The target is a DUF2703 domain-containing protein from a Chloroflexota bacterium.

Target sequence: MRIQLLWYPDCPSHPQAREMLARTLKELGMDATVEEICVQDWDQAREHLFPGSPTFRIDGVDIDEDGAAAMGVALTCRTYDRPGSGFGPLPAKGQLAEAIRRAANL

Starting minibinder sequence: MSEELKEYLKYFLSEYDIEEARRLLEEGNVEEAAELLFKEIDEEVMQKYSLEQRNLYAFIKMIYAREKRRR

The two are predicted to dock like this:
């Protein structure tokens, strides 16, 4: 399983995103190759089809595909539509965990 | 479209007025105002603006997308 964490330095949530991912993998007992990609400018945002910071991709698929499509390519902080919790800068913990389980066929 | 979308559009347009979009919003044509905003200003144009402004624009897009899904 290969996970990409994409982030933009001007957005403050990257350390929390990294912690959330590490904690979720530990709780699920999963090992994954984690690649962190720093998106620094508009050209890089276009290159990575970056929909805002932070972005989680599991085997190339965004954990919130509908949200990524709504954002489009954006050199911004990401807005997640978290079921039952409203909008926020990070996904719901269950949202990340479900995406990891799905990719692992659990 | 919801009052939430209307309120965020009013805020954005108070700082970055697009006359036709503002008038549509004042007439209660919230969806048309949002769609005109997205047509006149895309993410590439938004690169000329501050991160705070780009975040607000992106947030408006997310509210709009959520409301379109609910229809």
């Amino acid at each position: 399983m290969r996970i990409q964490l994409l982030w933009y330095p001007d957005c403050p949530s990257h350390p929390q995103a990294r912690e959330m991912l590490a904690r979720t993998l530990k709780e699920l007992g999963m090992d994954a190759t984690v690649e962190e990609i720093c998106v620094q400018d508009w050209d890089q945002a276009r290159e990575h089809l970056f929909p805002g910071s932070p972005t989680f991709r599991i085997d190339g698929v965004d954990i919130d595909e509908d949200g990524a499509a709504a954002m489009g390519v954006a050199l911004t902080c990401r807005t997640y539509d978290r079921p039952g919790s409203g909008f926020g800068p990070l996904p719901a913990k269950g949202q990340l965990a479900e995406a990891i389980r799905r990719a692992a066929n659990l | 479209m919801s009052e939430e979308l209307k309120e965020y559009l009013k805020y954005f347009l108070s700082e970055y007025d697009i006359e036709e979009a503002r008038r549509l919003l004042e007439e209660g044509n919230v969806e048309e105002a949002a769609e005109l905003l997205f047509k006149e200003i895309d993410e590439e144009v938004m690169q000329k603006y501050s991160l705070e402004q780009r975040n607000l624009y992106a947030f408006i897009k997310m509210i709009y997308a959520r409301e379109k899904r609910r229809r």

All structures and outcomes here are computed from models, so every statement about binding is a prediction rather than a measurement.

What happens when the binder has alanine in place of Glu43 and lysine in place of Arg54? Glu43 rests against the target's Trp42, while Arg54 hydrogen-bonds to its Tyr8 and Leu75 backbone.

Result: Predicted binding is reduced, and no reliable bound arrangement emerges. Lysine may be unable to reproduce arginine's hydrogen bonds, though alanine could share the blame.

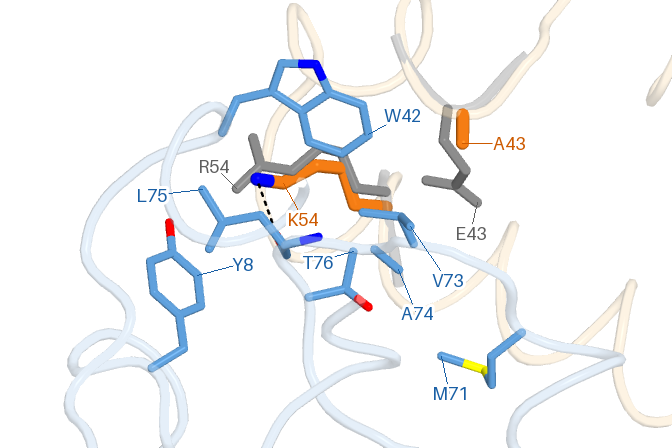
Lysine in place of Arg54 and alanine in place of Glu43 near the target's Tyr8, Trp42 and Leu75, with old side chains gray, new ones orange and target residues blue. Only one of the repeated predictions is pictured each time, with dashes for its possible hydrogen bonds; the discussion ignores those that don't recur across predictions.

Back on the starting binder, how about serine in place of Asn55 and glutamate in place of Arg66? Asn55 hydrogen-bonds to the target's Cys77 backbone, and Arg66 lies against its Phe87.

Result: Predicted binding is much weaker, with no dependable placement. Serine may be too short for that bond, and glutamate may be repelled by the target's Asp81.

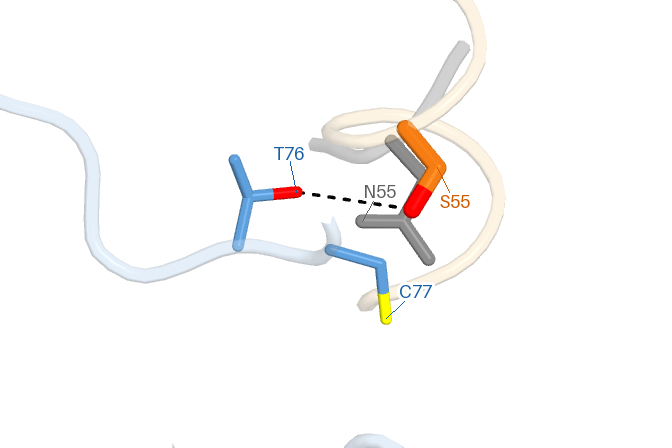
Serine in place of Asn55, beside the target's Thr76 and Cys77.

What about leucine in place of Gln47, arginine in place of Leu51 and glutamate in place of Lys61? The original residues touch, respectively, the target's Trp42, its Tyr8 and Asp10, and its Met71, whose backbone Lys61 hydrogen-bonds.

Result: The design badly underperforms in silico, and its position is uncertain. One possible cause is that glutamate cannot donate lysine's hydrogen bond.

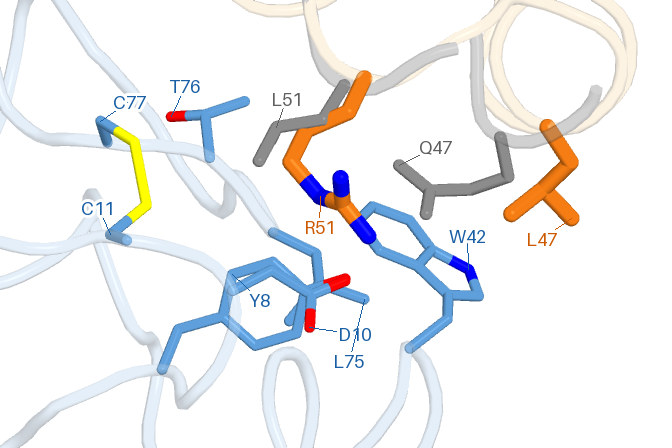
Arginine in place of Leu51 and leucine in place of Gln47, overlaid on the earlier pose near the target's Tyr8, Asp10 and Trp42.

How does the binder fare with valine in place of Gln47, alanine in place of Asn55 and valine in place of Lys61? These positions meet the target's Trp42, Cys77 and Met71.

Result: It falls far behind in the prediction, without a convincing docking. The new side chains cannot hydrogen-bond to the target's backbone, which probably matters.

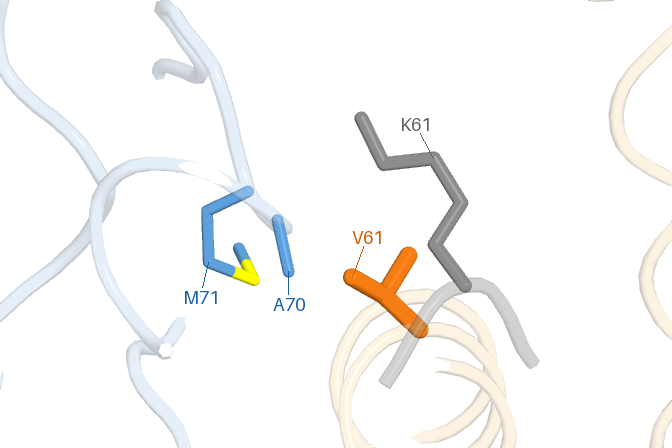
Valine in place of Lys61, by the target's Ala70 and Met71.

What follows from valine in place of both Asn55 and Arg69? Asn55 bonds to the target's Cys77, and Arg69 forms a salt bridge with its Asp81.

Result: Predicted binding is weaker, and the complex is poorly defined. Valine can make neither polar interaction, so either loss could be responsible.

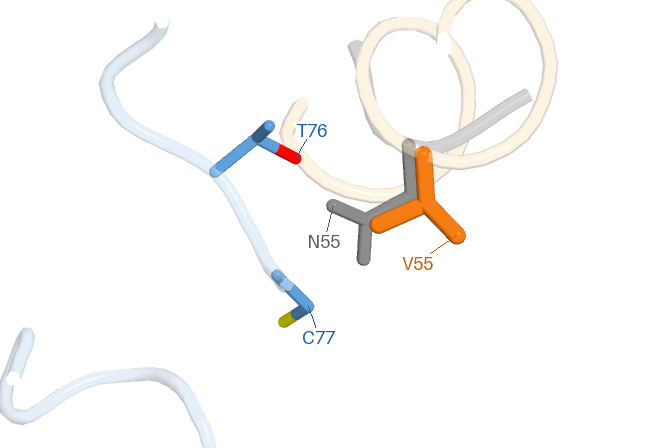
Valine in place of Asn55, near the target's Thr76 and Cys77.

What do lysine in place of Phe59 and glutamine in place of Arg70 do? Phe59 sits against the target's Thr79 and Phe87, while the binder's Arg70 has no consistent partner.

Result: Predicted binding is essentially unchanged. Lys59 only grazes Thr79, and Gln70 stays free. The binder's Met62 gains contact with the target's Gly67, while its Glu44 leaves Trp42. The ring at 59 seems dispensable here, but the starting binder remains the best design so far.

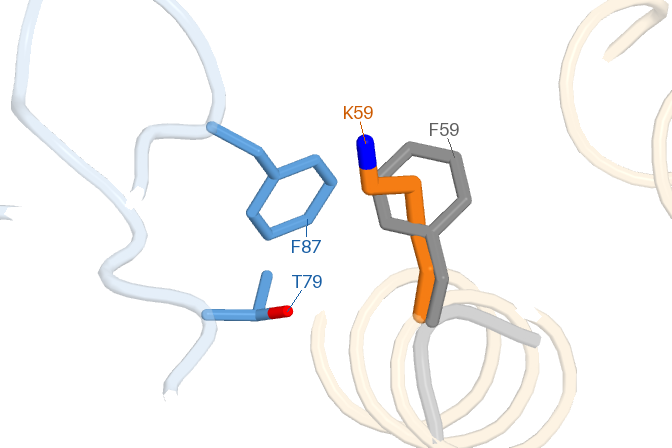
Lysine in place of Phe59, alongside the target's Thr79 and Phe87.

And isoleucine in place of Phe59, with serine in place of Lys61? The old side chains cover the target's Thr79, Phe87 and Met71.

Result: Predicted binding drops sharply, leaving no trustworthy pose. Since position 59 tolerated lysine, suspicion falls on losing Lys61, although branched isoleucine may also fit poorly.

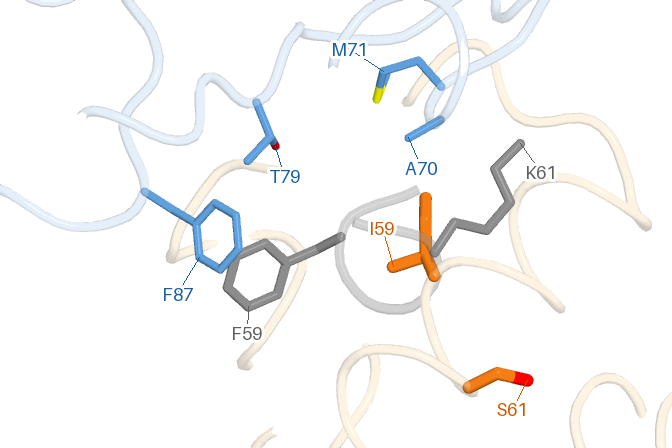
Isoleucine in place of Phe59 and serine in place of Lys61, overlaid on the earlier pose by the target's Met71, Thr79 and Phe87.

What comes of isoleucine in place of Gln47 and glutamate in place of Ala65? Gln47 leans on the target's Trp42, and Ala65 just brushes its Ala70.

Result: The design comes out far behind in the prediction and cannot be placed reliably. Branched hydrophobic residues at 47 have repeatedly accompanied losses, though always alongside other substitutions.

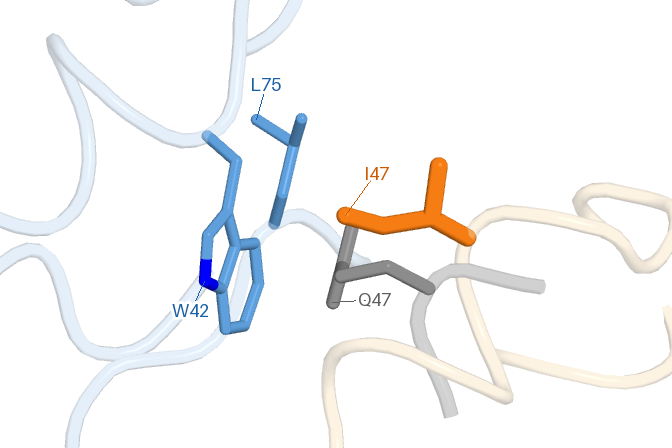
Isoleucine in place of Gln47, near the target's Trp42 and Leu75.

How do lysine in place of Gln47, valine in place of Met62 and methionine in place of Ile63 combine? Gln47 touches the target's Trp42, Met62 spans its Ala70, Met71, Thr79 and Phe87, and Ile63 meets Phe87.

Result: Predicted binding is improved, and all three substitutions carry forward. Lys47 stays on Trp42 despite the like charge of the target's nearby Arg46. Val62 keeps Met71, Thr79 and Phe87, and Met63 keeps Phe87. The binder's Glu43 gains a salt bridge to Arg46, its Met46 takes over from Glu44 on Trp42, and its Leu51 trades Tyr8 for Cys11. The helices may seat better, but no single substitution can be credited.

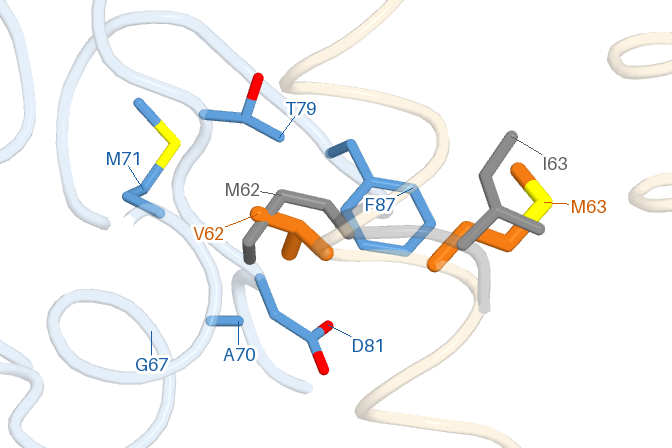
Valine in place of Met62 and methionine in place of Ile63, facing the target's Met71, Thr79 and Phe87.

On this new base, what about arginine in place of Leu51 and threonine in place of Arg69? Leu51 nestles among the target's Asp10, Cys11, Thr76 and Cys77, while Arg69 pairs with its Asp66 and Asp81.

Result: Predicted binding is greatly reduced. Arg51 reaches the target's Asp10 backbone and Pro12, but Thr69 has no lasting contact. The binder's Arg54 gives up its Tyr8 and Leu75 hydrogen bonds for a salt bridge to Asp10. The new interactions apparently cannot repay those lost.

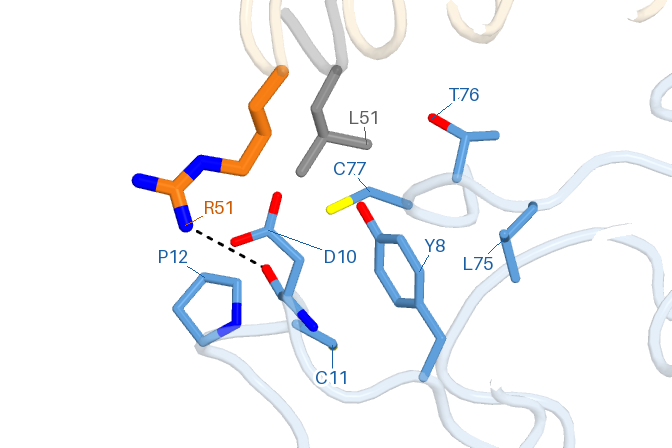
Arginine in place of Leu51, among the target's Asp10, Cys11, Pro12 and Cys77.

What is the effect of histidine in place of Arg54 and proline in place of Ala58? Arg54 engages the target's Tyr8, Leu75 and Thr76, and Ala58 touches its Met71.

Result: Predicted binding is far weaker, with no settled arrangement. Histidine lacks arginine's reach, and proline probably distorts the binder's main contact helix.

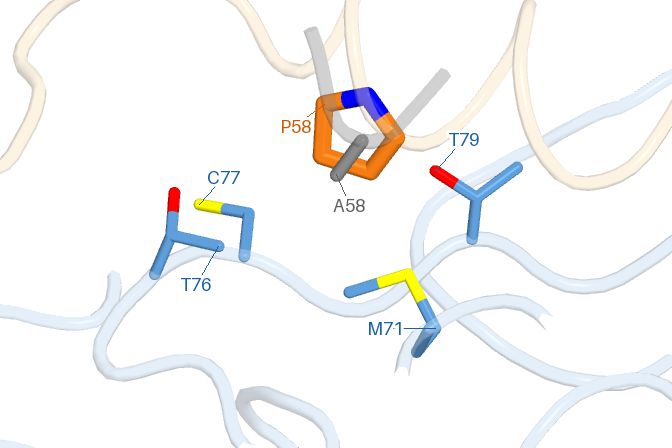
Proline in place of Ala58, near the target's Met71 and Thr79.

What if tyrosine stands in place of both Glu43 and Asn55? Glu43 contacts the target's Trp42 and Arg46, and Asn55 bonds to its Cys77.

Result: The design underperforms heavily in silico. Tyr43 spreads across the target's Trp42, Met71, Ala74 and Thr76, hydrogen-bonding to the Met71 backbone. Tyr55 touches Cys77 and Pro89 but loses the hydrogen bond. The binder's Met46 and Lys47 leave Trp42, suggesting that the bulky rings displace their neighbors.

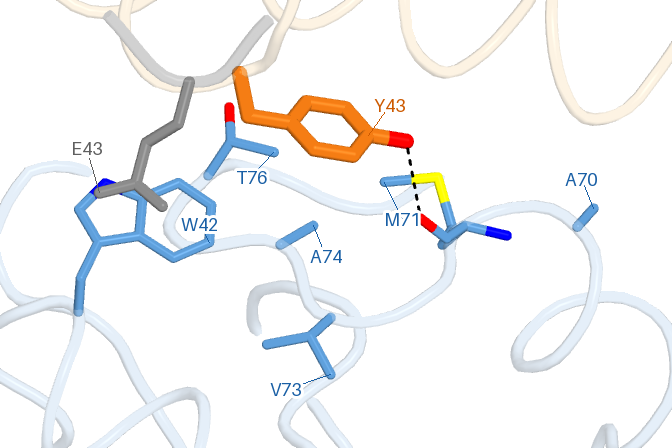
Tyrosine in place of Glu43, with the old binder overlaid on the new pose by the target's Trp42, Met71 and Ala74.

How do glutamate in place of Met46 and isoleucine in place of Val62 compare? Met46 lies on the target's Trp42, and Val62 on its Met71, Thr79 and Phe87.

Result: Predicted binding is reduced. Both positions keep their partners, and Ile62 adds the target's Gly67, but the binder's Leu51 and Arg54 slip off Thr76. Charged glutamate may suit the tryptophan ring less well, though the contacts give no clear explanation.

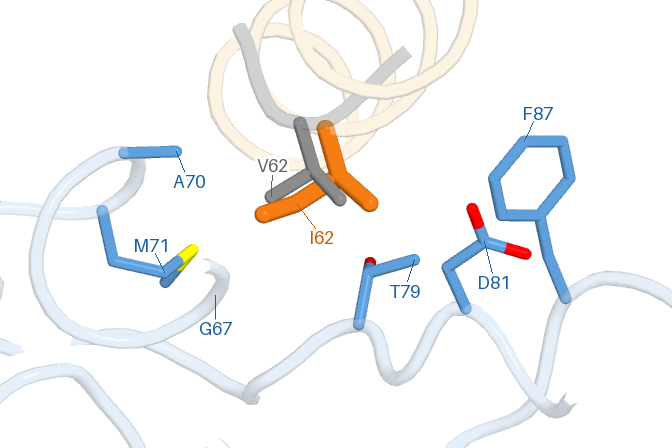
Isoleucine in place of Val62, beside the target's Gly67, Met71, Thr79 and Phe87.

What about asparagine in place of Glu43 and glutamine in place of Arg54? Glu43 pairs with the target's Arg46, while Arg54 hydrogen-bonds to its Tyr8 and Leu75.

Result: This design trails far behind in the prediction, with no credible pose. Every replacement of Arg54 has accompanied a loss, hinting that its long, hydrogen-bonding side chain matters.

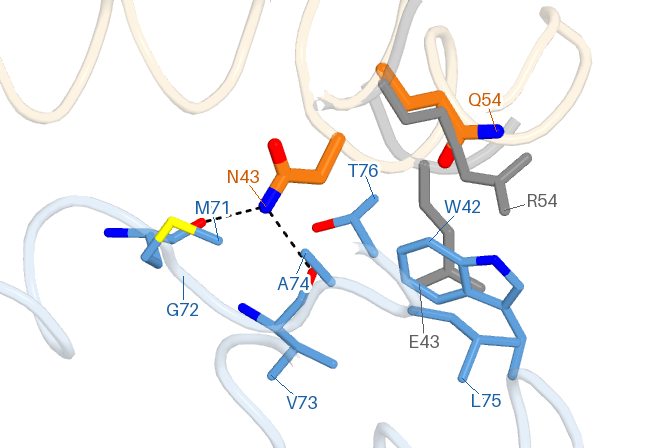
Asparagine in place of Glu43 and glutamine in place of Arg54, near the target's Trp42 and Leu75.

What happens with isoleucine in place of Glu43 and valine in place of Ile60? Glu43 meets the target's Trp42 and Arg46, whereas Ile60 has no regular target contact.

Result: Predicted binding is stronger, and both substitutions are kept. Ile43 gives up the salt bridge but touches the target's Trp42 and Val73, while Val60 stays clear. The binder's Arg54 also reaches Trp42, though its Leu51 loses some contacts. A medium-sized hydrophobic residue plausibly suits this nonpolar patch.

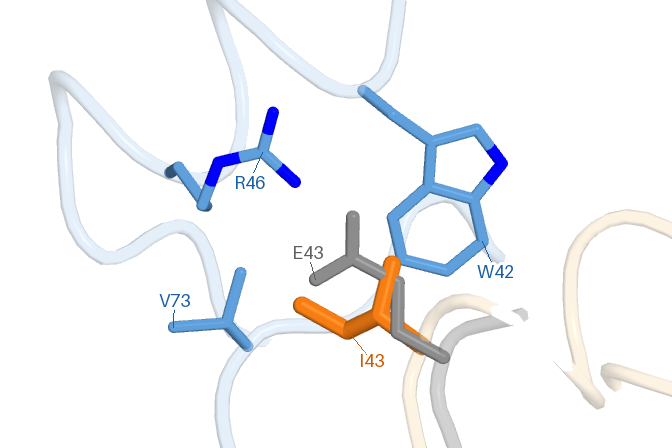
Isoleucine in place of Glu43, by the target's Trp42, Arg46 and Val73.

From there, what do valine in place of Ala21 and glycine in place of Ala58 bring? Ala21 makes no steady contact, and Ala58 rests on the target's Met71.

Result: The design outperforms the best design so far in silico, so both substitutions stay. Val21 remains off the interface, Gly58 only skims the target's Met71 and Thr79, and the binder's Lys61 gains its Ala70. Glycine might allow a closer approach, but the contacts do not settle the cause.

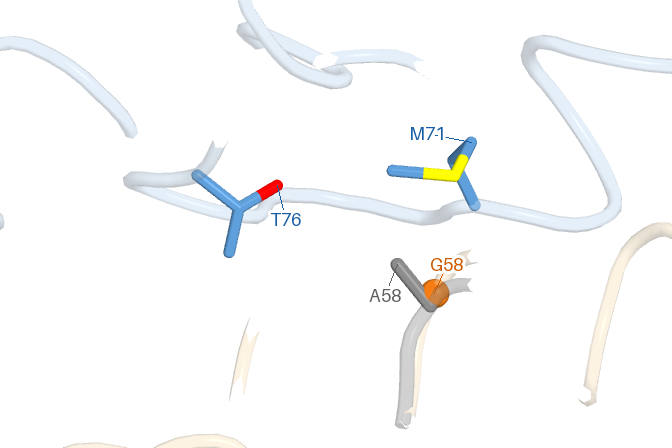
Glycine in place of Ala58, near the target's Met71 and Thr76.

That design is the best overall, with a confidently modelled interface and far stronger predicted binding than the start.

Final sequence: MSEELKEYLKYFLSEYDIEEVRRLLEEGNVEEAAELLFKEIDIEVMKKYSLEQRNLYGFVKVMYAREKRRR

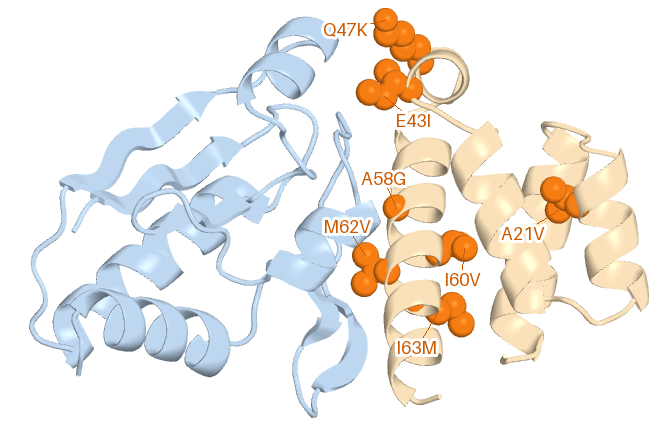
The final complex, with the target pale blue, the binder pale orange and side chains that differ from the start as orange spheres.

The predictions favor covering two hydrophobic patches on this target. Its Trp42 takes the binder's Ile43, Met46 and long, unbranched Lys47. Its Met71, Thr79 and Phe87 take compact Val62, with Met63 and the more replaceable Phe59 also on Phe87, and tiny Gly58 nearby.

They also favor keeping the binder's hydrogen-bond donors to the target's backbone: Arg54 to Leu75, Asn55 to Cys77 and Lys61 to Met71. The binder's Leu51 fits beside the target's Asp10, while its Arg66 and Arg69 offer positive charge to the target's Asp81.

Because substitutions always came in groups, the cautions are inferences: avoid replacing those donors or arginines, and be wary of branched hydrophobic residues at 47, arginine at 51, proline at 58 and bulky rings at 43 and 55.